Scientist: The target is bS16, a protein of the small subunit of bacterial ribosomes. Which part of it is the site?

Colleague: Mainly two helical stretches, where hydrophobic side chains lie among charged and polar ones. Every structure and binding effect here comes from computation, with nothing measured.

Scientist: The target sequence is MVTIRLTRKGMKKAPMYRVVVADSRARRDGRFIENVGVYNPKDPKAIGTLKKDRIDYWISKGAKPSDAVRTLINRVAKAS

The starting antibody Fv, numbered sequentially along each chain, is VH: QVQLVQSGAELKKPGSSVKVSCKASGYDLDYPAINWVKQAPGQGLEWIGRIYPEDGDTHYNQDFKDKATLTVDKSTNTAYMELSSLRSEDTAVYYCARGSLTFIGDWGQGTLVTVSS VL: DIQMTQSPSTLSASVGDRVTITCKASENIKKRLSWYQQKPGKAPKLLIYGANILQTGVPSRFSGSGSGTDFTLTISSLQPDDFATYYCGQSYKSPSTFGQGTKVEVK

Predicted complex (target, then binder):
């Protein structure tokens, strides 16, 4: 199964995440199929760095967003 | 297979209201958004608005903000559109449609609302 | 609001013809353009999104192209099932808007 999830990027006190498409059996911070954005939890204005068209493509192909990604996607959808 | 099944046709008098339902199967309404579209007889497509089922937030076309109210009941996997103060120009087929971040996807079969005195 | 203008409004064609329908947006919408097919008494059906991405289950004789403001839907060899009304639509900017439609009918 293909999922869309966050992988850790950045430092302990300055956390950053990649939003990635990956096989659900892959480790959280392991190999991924595609990077579809970056998320900084301390900067909500950086939500606009998501690749909306790529996320839509993968969801149309059956990819399942994690709960965290689903919340993030819904915030991005409203800001547009 | 994703399906949106809408409630049946409605015949209404001017001044009344109507609530159209849109039940999802094969897909959770929590994500993505649900859009509503009007098609008057012999006319094109007009976007009414959309609802984000995760938290119930809505965006309305300004032309419909005083006409339509969008809600969702996640426990029954059903979205609703209520039209108030019905007039003859509200006679149309109303569609619900699954929304993505960048496009409108799968459509329900439509609900005819007829408003006549 | 972004206005979507289709041409032609009506198109007469025969089975086997190459059919081309255009859609112009009043402002740049990138590639965020969708095409829909609607038959009488039926809901619209998504054919193409992102200007050129075929929806699952749509025959390969349908294709889309364009970016910015000018977009084209092409049917490479028209089939009997393809006589319908076609709409373009955008969800780049709220409110979502649609073209006025192009009716493809039997010549």
């Amino acid at each position: 199964m293909v999922t869309i999830r966050l992988t850790r990027k950045g430092m302990k006190k300055a956390p950053m995440y990649r939003v990635v498409v990956a096989d659900s059996r892959a480790r959280r911070d392991g190999r991924f199929i595609e990077n579809v954005g970056v998320y900084n939890p301390k900067d909500p204005k950086a939500i606009g760095t998501l690749k909306k068209d790529r996320i839509d493509y993968w969801i149309s192909k059956g990819a399942k967003p994690s709960d965290a990604v689903r919340t993030l996607i819904n915030r991005v959808a409203k800001a547009s | 297979q994703v399906q949106l099944v809408q409630s049946g046709a409605e015949l209404k008098k001017p001044g009344s209201s109507v609530k159209v339902s849109c039940k999802a199967s094969g897909y959770d309404l929590d994500y993505p958004a649900i859009n509503w579209v009007k098609q008057a007889p012999g006319q094109g497509l007009e976007w009414i608005g959309r609802i984000y089922p995760e938290d119930g937030d809505t965006h309305y076309n300004q032309d419909f903000k005083d006409k339509a109210t969008l809600t969702v009941d996640k426990s029954t996997n059903t979205a609703y559109m209520e039209l108030s103060s019905l007039r003859s120009e509200d006679t149309a087929v109303y569609y619900c449609a699954r929304g993505s971040l960048t496009f409108i996807g799968d459509w329900g079969q439509g609900t005819l609302v007829t408003v006549s005195s | 609001d972004i206005q979507m203008t289709q041409s032609p409004s009506t198109l007469s064609a025969s089975v086997g013809d190459r059919v081309t329908i255009t859609c112009k947006a009043s402002e740049n919408i990138k590639k965020r353009l969708s095409w829909y097919q609607q038959k009488p008494g039926k809901a619209p059906k998504l054919l193409i999104y992102g200007a050129n991405i075929l929806q699952t289950g749509v025959p390969s004789r349908f294709s889309g192209s364009g970016s910015g403001t000018d977009f084209t839907l092409t049917i490479s060899s028209l089939q009997p099932d393809d006589f319908a009304t076609y709409y373009c639509g955008q969800s780049y900017k709220s409110p979502s808007t649609f073209g006025q439609g192009t009716k493809v009918e039997v010549k």

I'll label binder residues VH or VL, leave target residues unprefixed, and call the best design so far the template. In the first trial, could VH Leu101Ser cost the binder some of its grip?

Colleague: Yes, the predicted grip loosens greatly. VH Leu101, in CDR-H3, nestles against Lys52, Ile55, Asp56, Ile73 and Ala77, and its backbone hydrogen-bonds to Asp56. With serine, no reliable binding pose emerges. It is probably too small and polar to cover that largely hydrophobic patch.

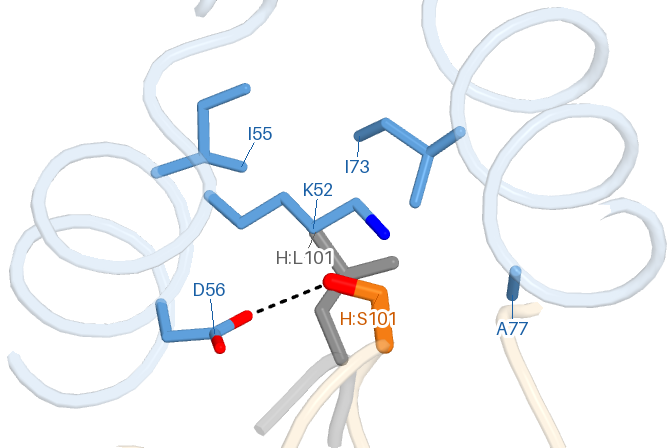
VH Leu101Ser beside Lys52, Ile55, Asp56, Ile73 and Ala77, with the old side chain gray, the new one orange and target residues blue. These views use one predicted model apiece and draw its polar contacts as dashes; only those that persist from model to model count as bonds in the text.

Scientist: Could VH Ser100Glu/Leu101Gln weaken the interaction?

Colleague: Yes, it likely weakens it severely. VH Ser100 only grazes Asp56, and the variant has no dependable pose. Glutamate might repel Asp56, while glutamine puts a polar amide on the hydrophobic patch. Either could be responsible.

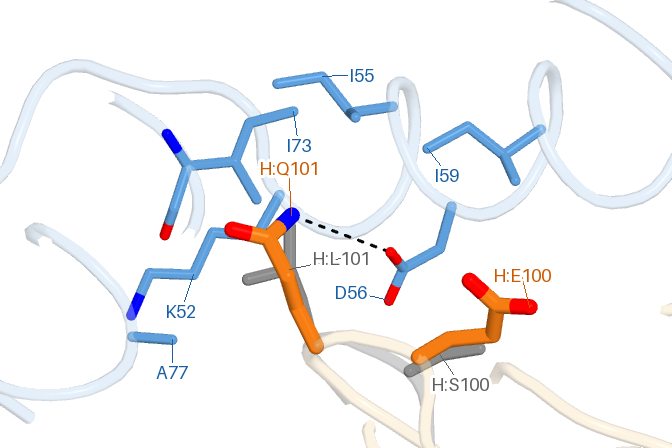
VH Ser100Glu/Leu101Gln near Ile55, Asp56, Ile59 and Ile73.

Scientist: Would the binder bind better or worse after VH Tyr52Asp/Thr102Lys?

Colleague: Far worse, the predictions say. In the template, VH Tyr52 of CDR-H2 rests on Ala77 and Lys78, while VH Thr102 touches Lys52 and hydrogen-bonds to Asp56 through both side chain and backbone. The variant's placement is uncertain. Aspartate gives up the ring's surface, and the new lysine may crowd or repel Lys52.

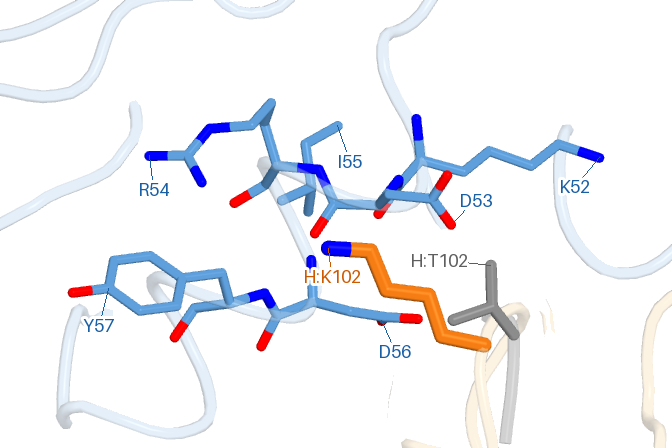
VH Thr102Lys laid onto the earlier design's pose, near Lys52, Asp53 and Asp56.

Scientist: For VH Leu101Phe/Thr102Ser, which way does binding move?

Colleague: Neither way, as modelled. Phenylalanine covers leucine's patch and reaches Val76 too, but serine only brushes Asp53 and Asp56, and both positions lose their hydrogen bonds to Asp56. Extra packing may offset that loss. The template stays.

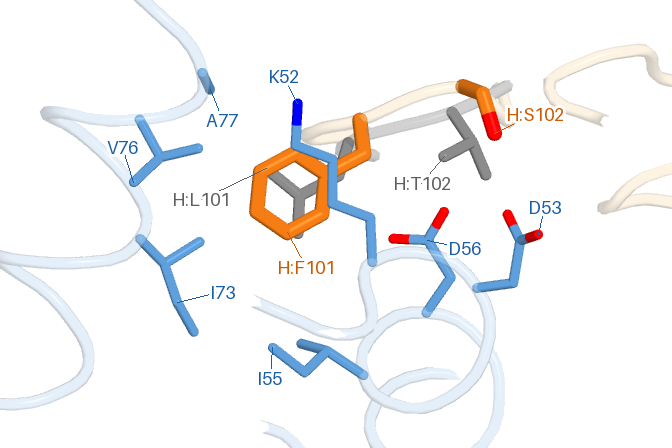
VH Leu101Phe/Thr102Ser among Lys52, Ile55, Asp56, Ile73, Val76 and Ala77.

Scientist: Could VH Phe103Val/VL Tyr49Phe cost some grip?

Colleague: No, the predicted grip stays about as before. Valine mostly gives up VH Phe103's contact with Asp56. At framework position VL 49, removing the hydroxyl ends a hydrogen bond to Ser60, but the ring lies against Asp56, Tyr57 and Ser60. VH Ser100 also gains a hydrogen bond to Asp56, so gains and losses may cancel. Neither swap is kept.

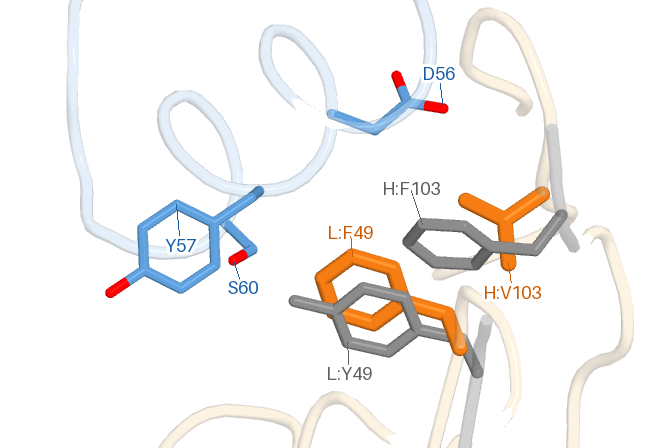
VH Phe103Val/VL Tyr49Phe beside Asp56, Tyr57 and Ser60.

Scientist: Could VL Arg32Leu weaken the interaction?

Colleague: Unlikely; it should stay similar. This CDR-L1 arginine forms a salt bridge with Asp53 but sits close to the positive Lys52. Leucine only skims Lys52, removing an attraction and a repulsion together, which may explain the tie. Arginine stays.

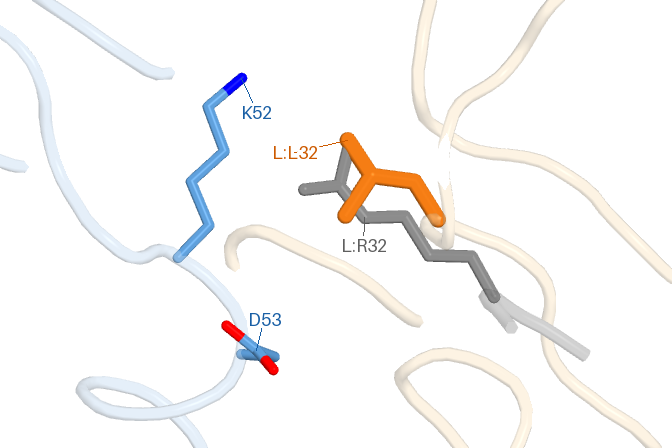
VL Arg32Leu next to Lys52 and Asp53.

Scientist: Better or worse binding after VH Tyr52Asp/Leu101Tyr?

Colleague: Much worse, by prediction. No trustworthy pose remains to show contacts on Ala77, Lys78 or the hydrophobic patch. Phenylalanine was tolerated at VH 101, so tyrosine's hydroxyl could be awkward there. But VH Tyr52Asp has now appeared in two heavy losses and might account for this one alone.

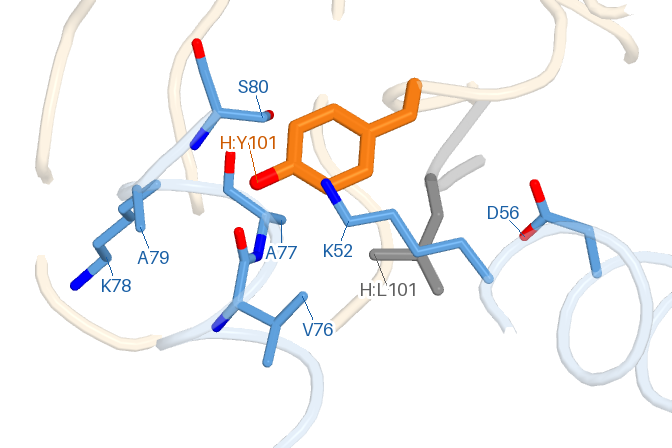
VH Leu101Tyr laid onto the earlier design's pose, near Lys52, Asp56, Val76 and Ala77.

Scientist: What is the direction of any change with VH Thr102Glu/VL Tyr49Val?

Colleague: Downward: predicted binding deteriorates. The original residues hydrogen-bond to Asp56 and Ser60 respectively, and the variant cannot be placed with confidence. Glutamate would bring negative charge near Asp53 and Asp56, and valine may be too short to reach Ser60.

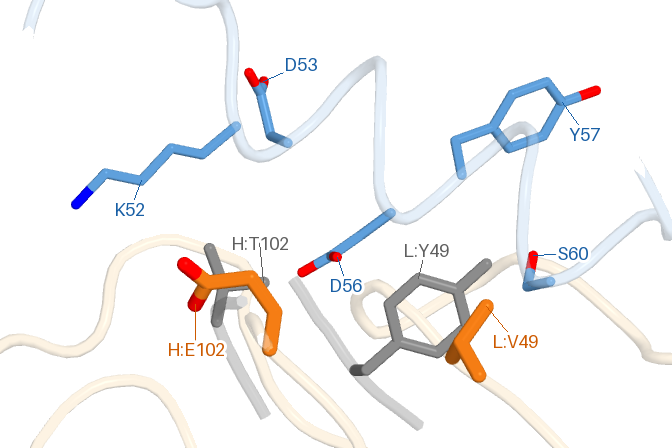
VH Thr102Glu/VL Tyr49Val near Lys52, Asp53, Asp56 and Ser60.

Scientist: Could VH Tyr52Phe loosen the grip?

Colleague: No, the modelled grip tightens, and this becomes the template. The ring still rests on Ala77 and Lys78. Elsewhere, VH Ser100 gains a hydrogen bond to Asp56 while VH Leu101 stops packing against it. Those contacts don't clearly explain the gain. Perhaps the hydroxyl cost something to shield from water and earned nothing back.

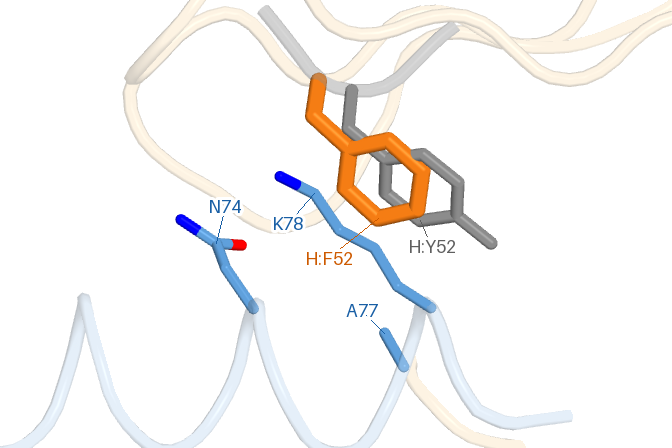
VH Tyr52Phe beside Asn74, Ala77 and Lys78.

Scientist: Could VH His59Tyr/VL Tyr49Gln weaken the interaction?

Colleague: Unlikely; it should be much the same. At VH 59, in CDR-H2, either ring leans on Lys78. VL Tyr49 only grazes Tyr57 and Ser60 in this template, so little seems lost when glutamine makes no lasting contact. The template is unchanged.

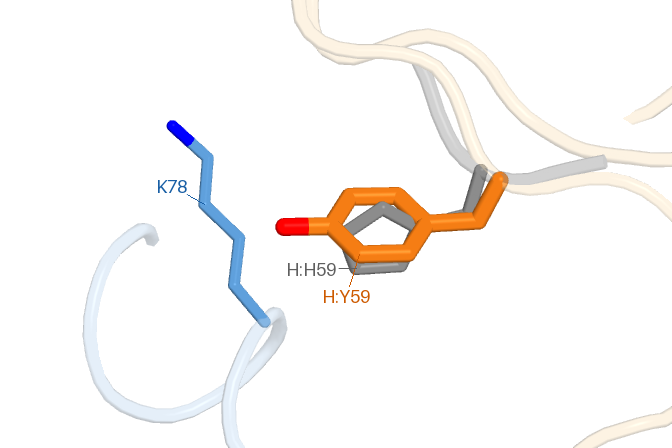
VH His59Tyr beside Lys78.

Scientist: Would it bind better or worse after VH Tyr31Met/Thr102His?

Colleague: Far worse, going by the predictions. VH Tyr31, in CDR-H1, lies against Ile59 and Arg70, and VH Thr102 hydrogen-bonds to Asp56, but the variant finds no convincing pose. Histidine may be too bulky there. Lysine and glutamate also featured in losses, whereas little serine was tolerated, though each came with a second swap.

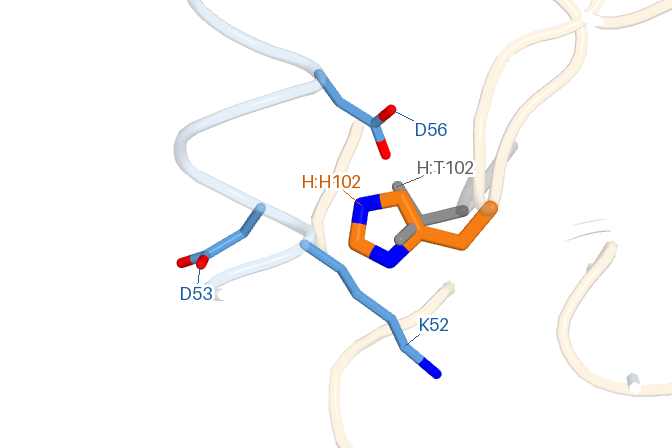
VH Thr102His near Lys52, Asp53 and Asp56.

Scientist: For VH Tyr31Leu/Ser100Leu, which way does binding go?

Colleague: Upward: computed binding improves, and both swaps join the template. VH Leu31 keeps Ile59 and Arg70 and adds Pro65 and Ile73, suggesting that a branched hydrophobic side chain fits this surface well. VH Leu100 still packs against Asp56, without serine's hydrogen bond. Arg70 gains a salt bridge with VH Asp28 and loses one with VH Glu54. Neither swap can be credited alone.

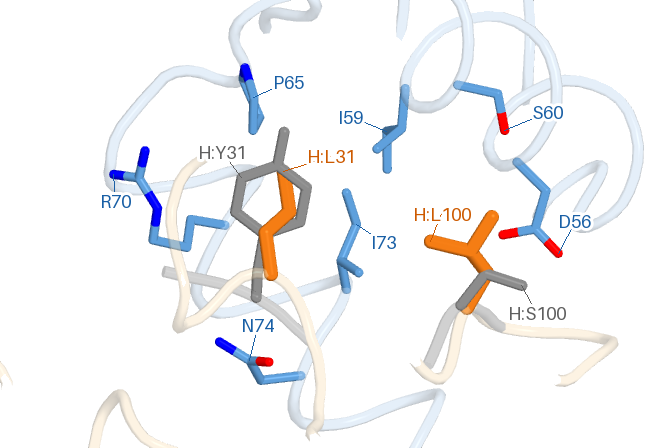
VH Tyr31Leu/Ser100Leu among Asp56, Ile59, Pro65, Arg70 and Ile73.

Scientist: Could VH Phe52Leu/Phe103Gly cost some grip?

Colleague: Yes, the grip is expected to loosen, so both phenylalanines stay. Leucine still touches Ala77 and Lys78, but glycine abandons Asp56. VH Pro32 also loses Asn74 and Ala77, and VH Glu54 loses its hydrogen bond to Thr71. New contacts from VH Thr102 and VL Tyr49 apparently don't compensate. The smaller side chains may let the loops shift.

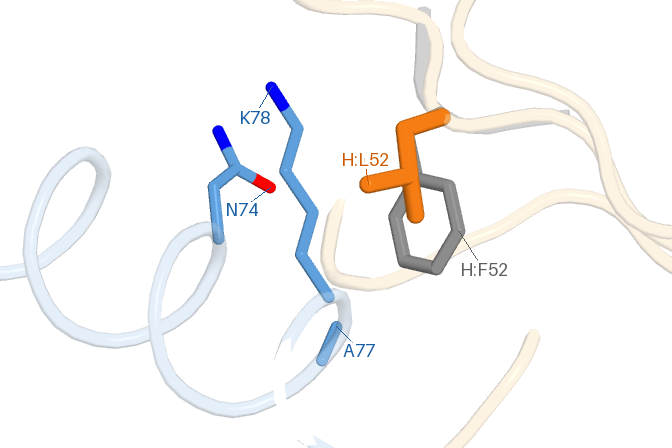
VH Phe52Leu beside Asn74, Ala77 and Lys78.

Scientist: Could VH Asp28Gln/VL Arg32Tyr weaken the interaction?

Colleague: Unlikely; predicted binding holds about level. The swaps remove salt bridges to Arg70 and Asp53 respectively, and neither newcomer makes much contact. However, VL Lys31 takes over the bridge to Asp53, and VH Asp30 settles against Arg70. Neighbours seem able to stand in for these charges. The template stays.

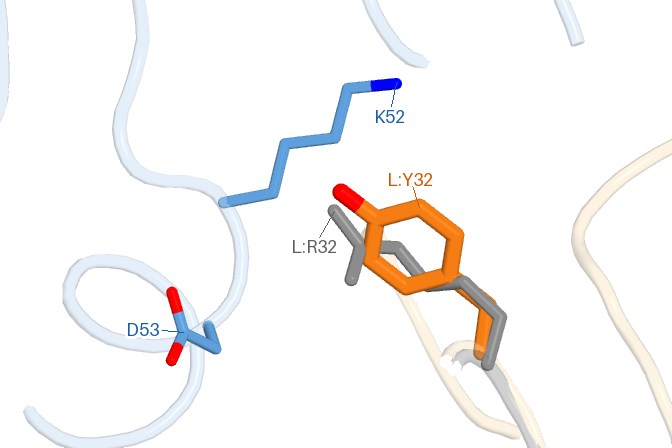
VL Arg32Tyr next to Lys52 and Asp53.

Scientist: Better or worse after VH Pro32Gly/VL Ser94Leu?

Colleague: Better, as predicted, and both go into the template. VH Pro32 packed against Ile73, Asn74 and Ala77; glycine instead makes a backbone hydrogen bond to Asn74. Unlike proline, it has a backbone NH and flexes freely, which may let CDR-H1 resettle. VH Phe52 now reaches Asn74 and VH Leu100 reaches Ile59, although VH Asp30 loses its bridge to Arg70. In CDR-L3, VL Ser94 hardly met Ser80 and leucine has no steady contact. That points toward the glycine, but no trial separates them.

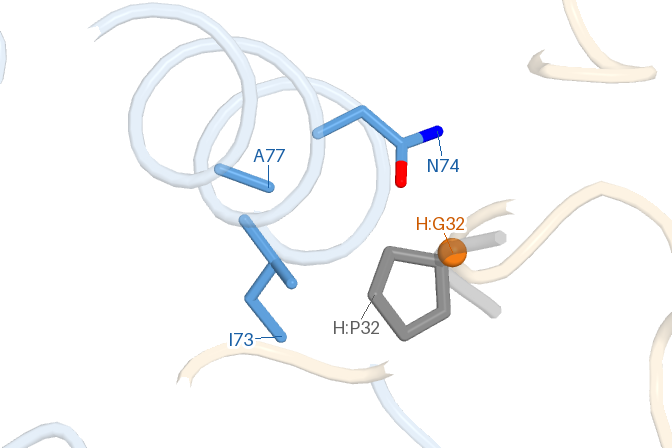
VH Pro32Gly beside Ile73, Asn74 and Ala77.

Scientist: And the direction of any change with VH Leu31Phe?

Colleague: Downward: modelled binding deteriorates, so leucine stays. Phenylalanine keeps Ile59, Arg70 and Ile73 but misses Pro65, and VH Leu100 loses Ile59. Tyrosine missed Pro65 too, so shape seems to matter here beyond hydrophobicity.

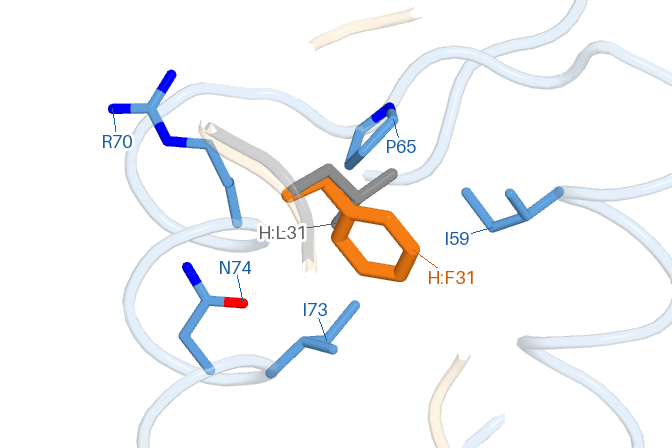
VH Leu31Phe among Ile59, Pro65, Arg70 and Ile73.

Scientist: Could VH Ala33Ser/Glu54Asp cost some grip?

Colleague: No, the predicted grip is about unchanged, and neither is kept. Neither residue at VH 33 holds a contact. At VH 54, the shorter aspartate keeps the hydrogen bond to Asn74 but gives up Arg70 and Thr71. It bridges to Lys78 instead, as VH Asp57 lets go, so the charges largely trade partners.

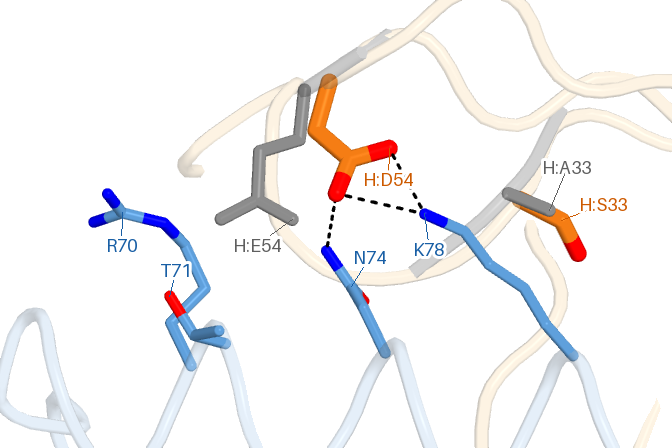
VH Ala33Ser/Glu54Asp near Arg70, Thr71, Asn74 and Lys78.

Scientist: Which design comes out best overall?

Colleague: The one carrying VH Tyr31Leu/Pro32Gly/Tyr52Phe/Ser100Leu and VL Ser94Leu. It is predicted to bind far better than the start, with a confidently modelled interface.

Its sequence is VH: QVQLVQSGAELKKPGSSVKVSCKASGYDLDLGAINWVKQAPGQGLEWIGRIFPEDGDTHYNQDFKDKATLTVDKSTNTAYMELSSLRSEDTAVYYCARGLLTFIGDWGQGTLVTVSS VL: DIQMTQSPSTLSASVGDRVTITCKASENIKKRLSWYQQKPGKAPKLLIYGANILQTGVPSRFSGSGSGTDFTLTISSLQPDDFATYYCGQSYKLPSTFGQGTKVEVK

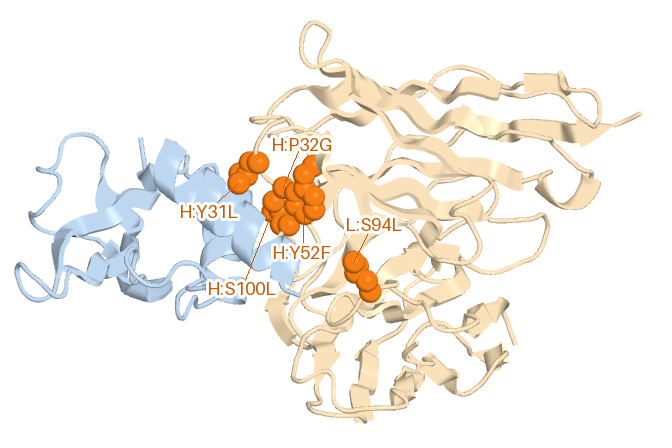
The whole final complex, with the target pale blue, the binder pale orange and side chains that differ from the start as orange spheres.

Scientist: So what does this target want from a binder?

Colleague: The predictions favor well-fitted hydrophobic side chains, mostly from VH. Position 101 needs leucine, or possibly phenylalanine, against Ile55, Ile73, Val76 and Ala77. VH 31 prefers leucine, reaching Ile59 and Pro65, and VH 52 prefers phenylalanine over Ala77 and Lys78. The best design also has VH Leu100 on Ile59, VH Gly32 bonding to Asn74 through its backbone, and the small VH Thr102 hydrogen-bonding to Asp56. Acidic residues in CDR-H1 and CDR-H2 meet Arg70 and Lys78, though individual salt bridges look replaceable.

The predictions argue against serine at VH 101 and phenylalanine at VH 31. On the weaker evidence of paired swaps, they also disfavor glutamine at VH 101, aspartate at VH 52, bulky or charged residues at VH 102, and shrinking VH 52 and VH 103 together.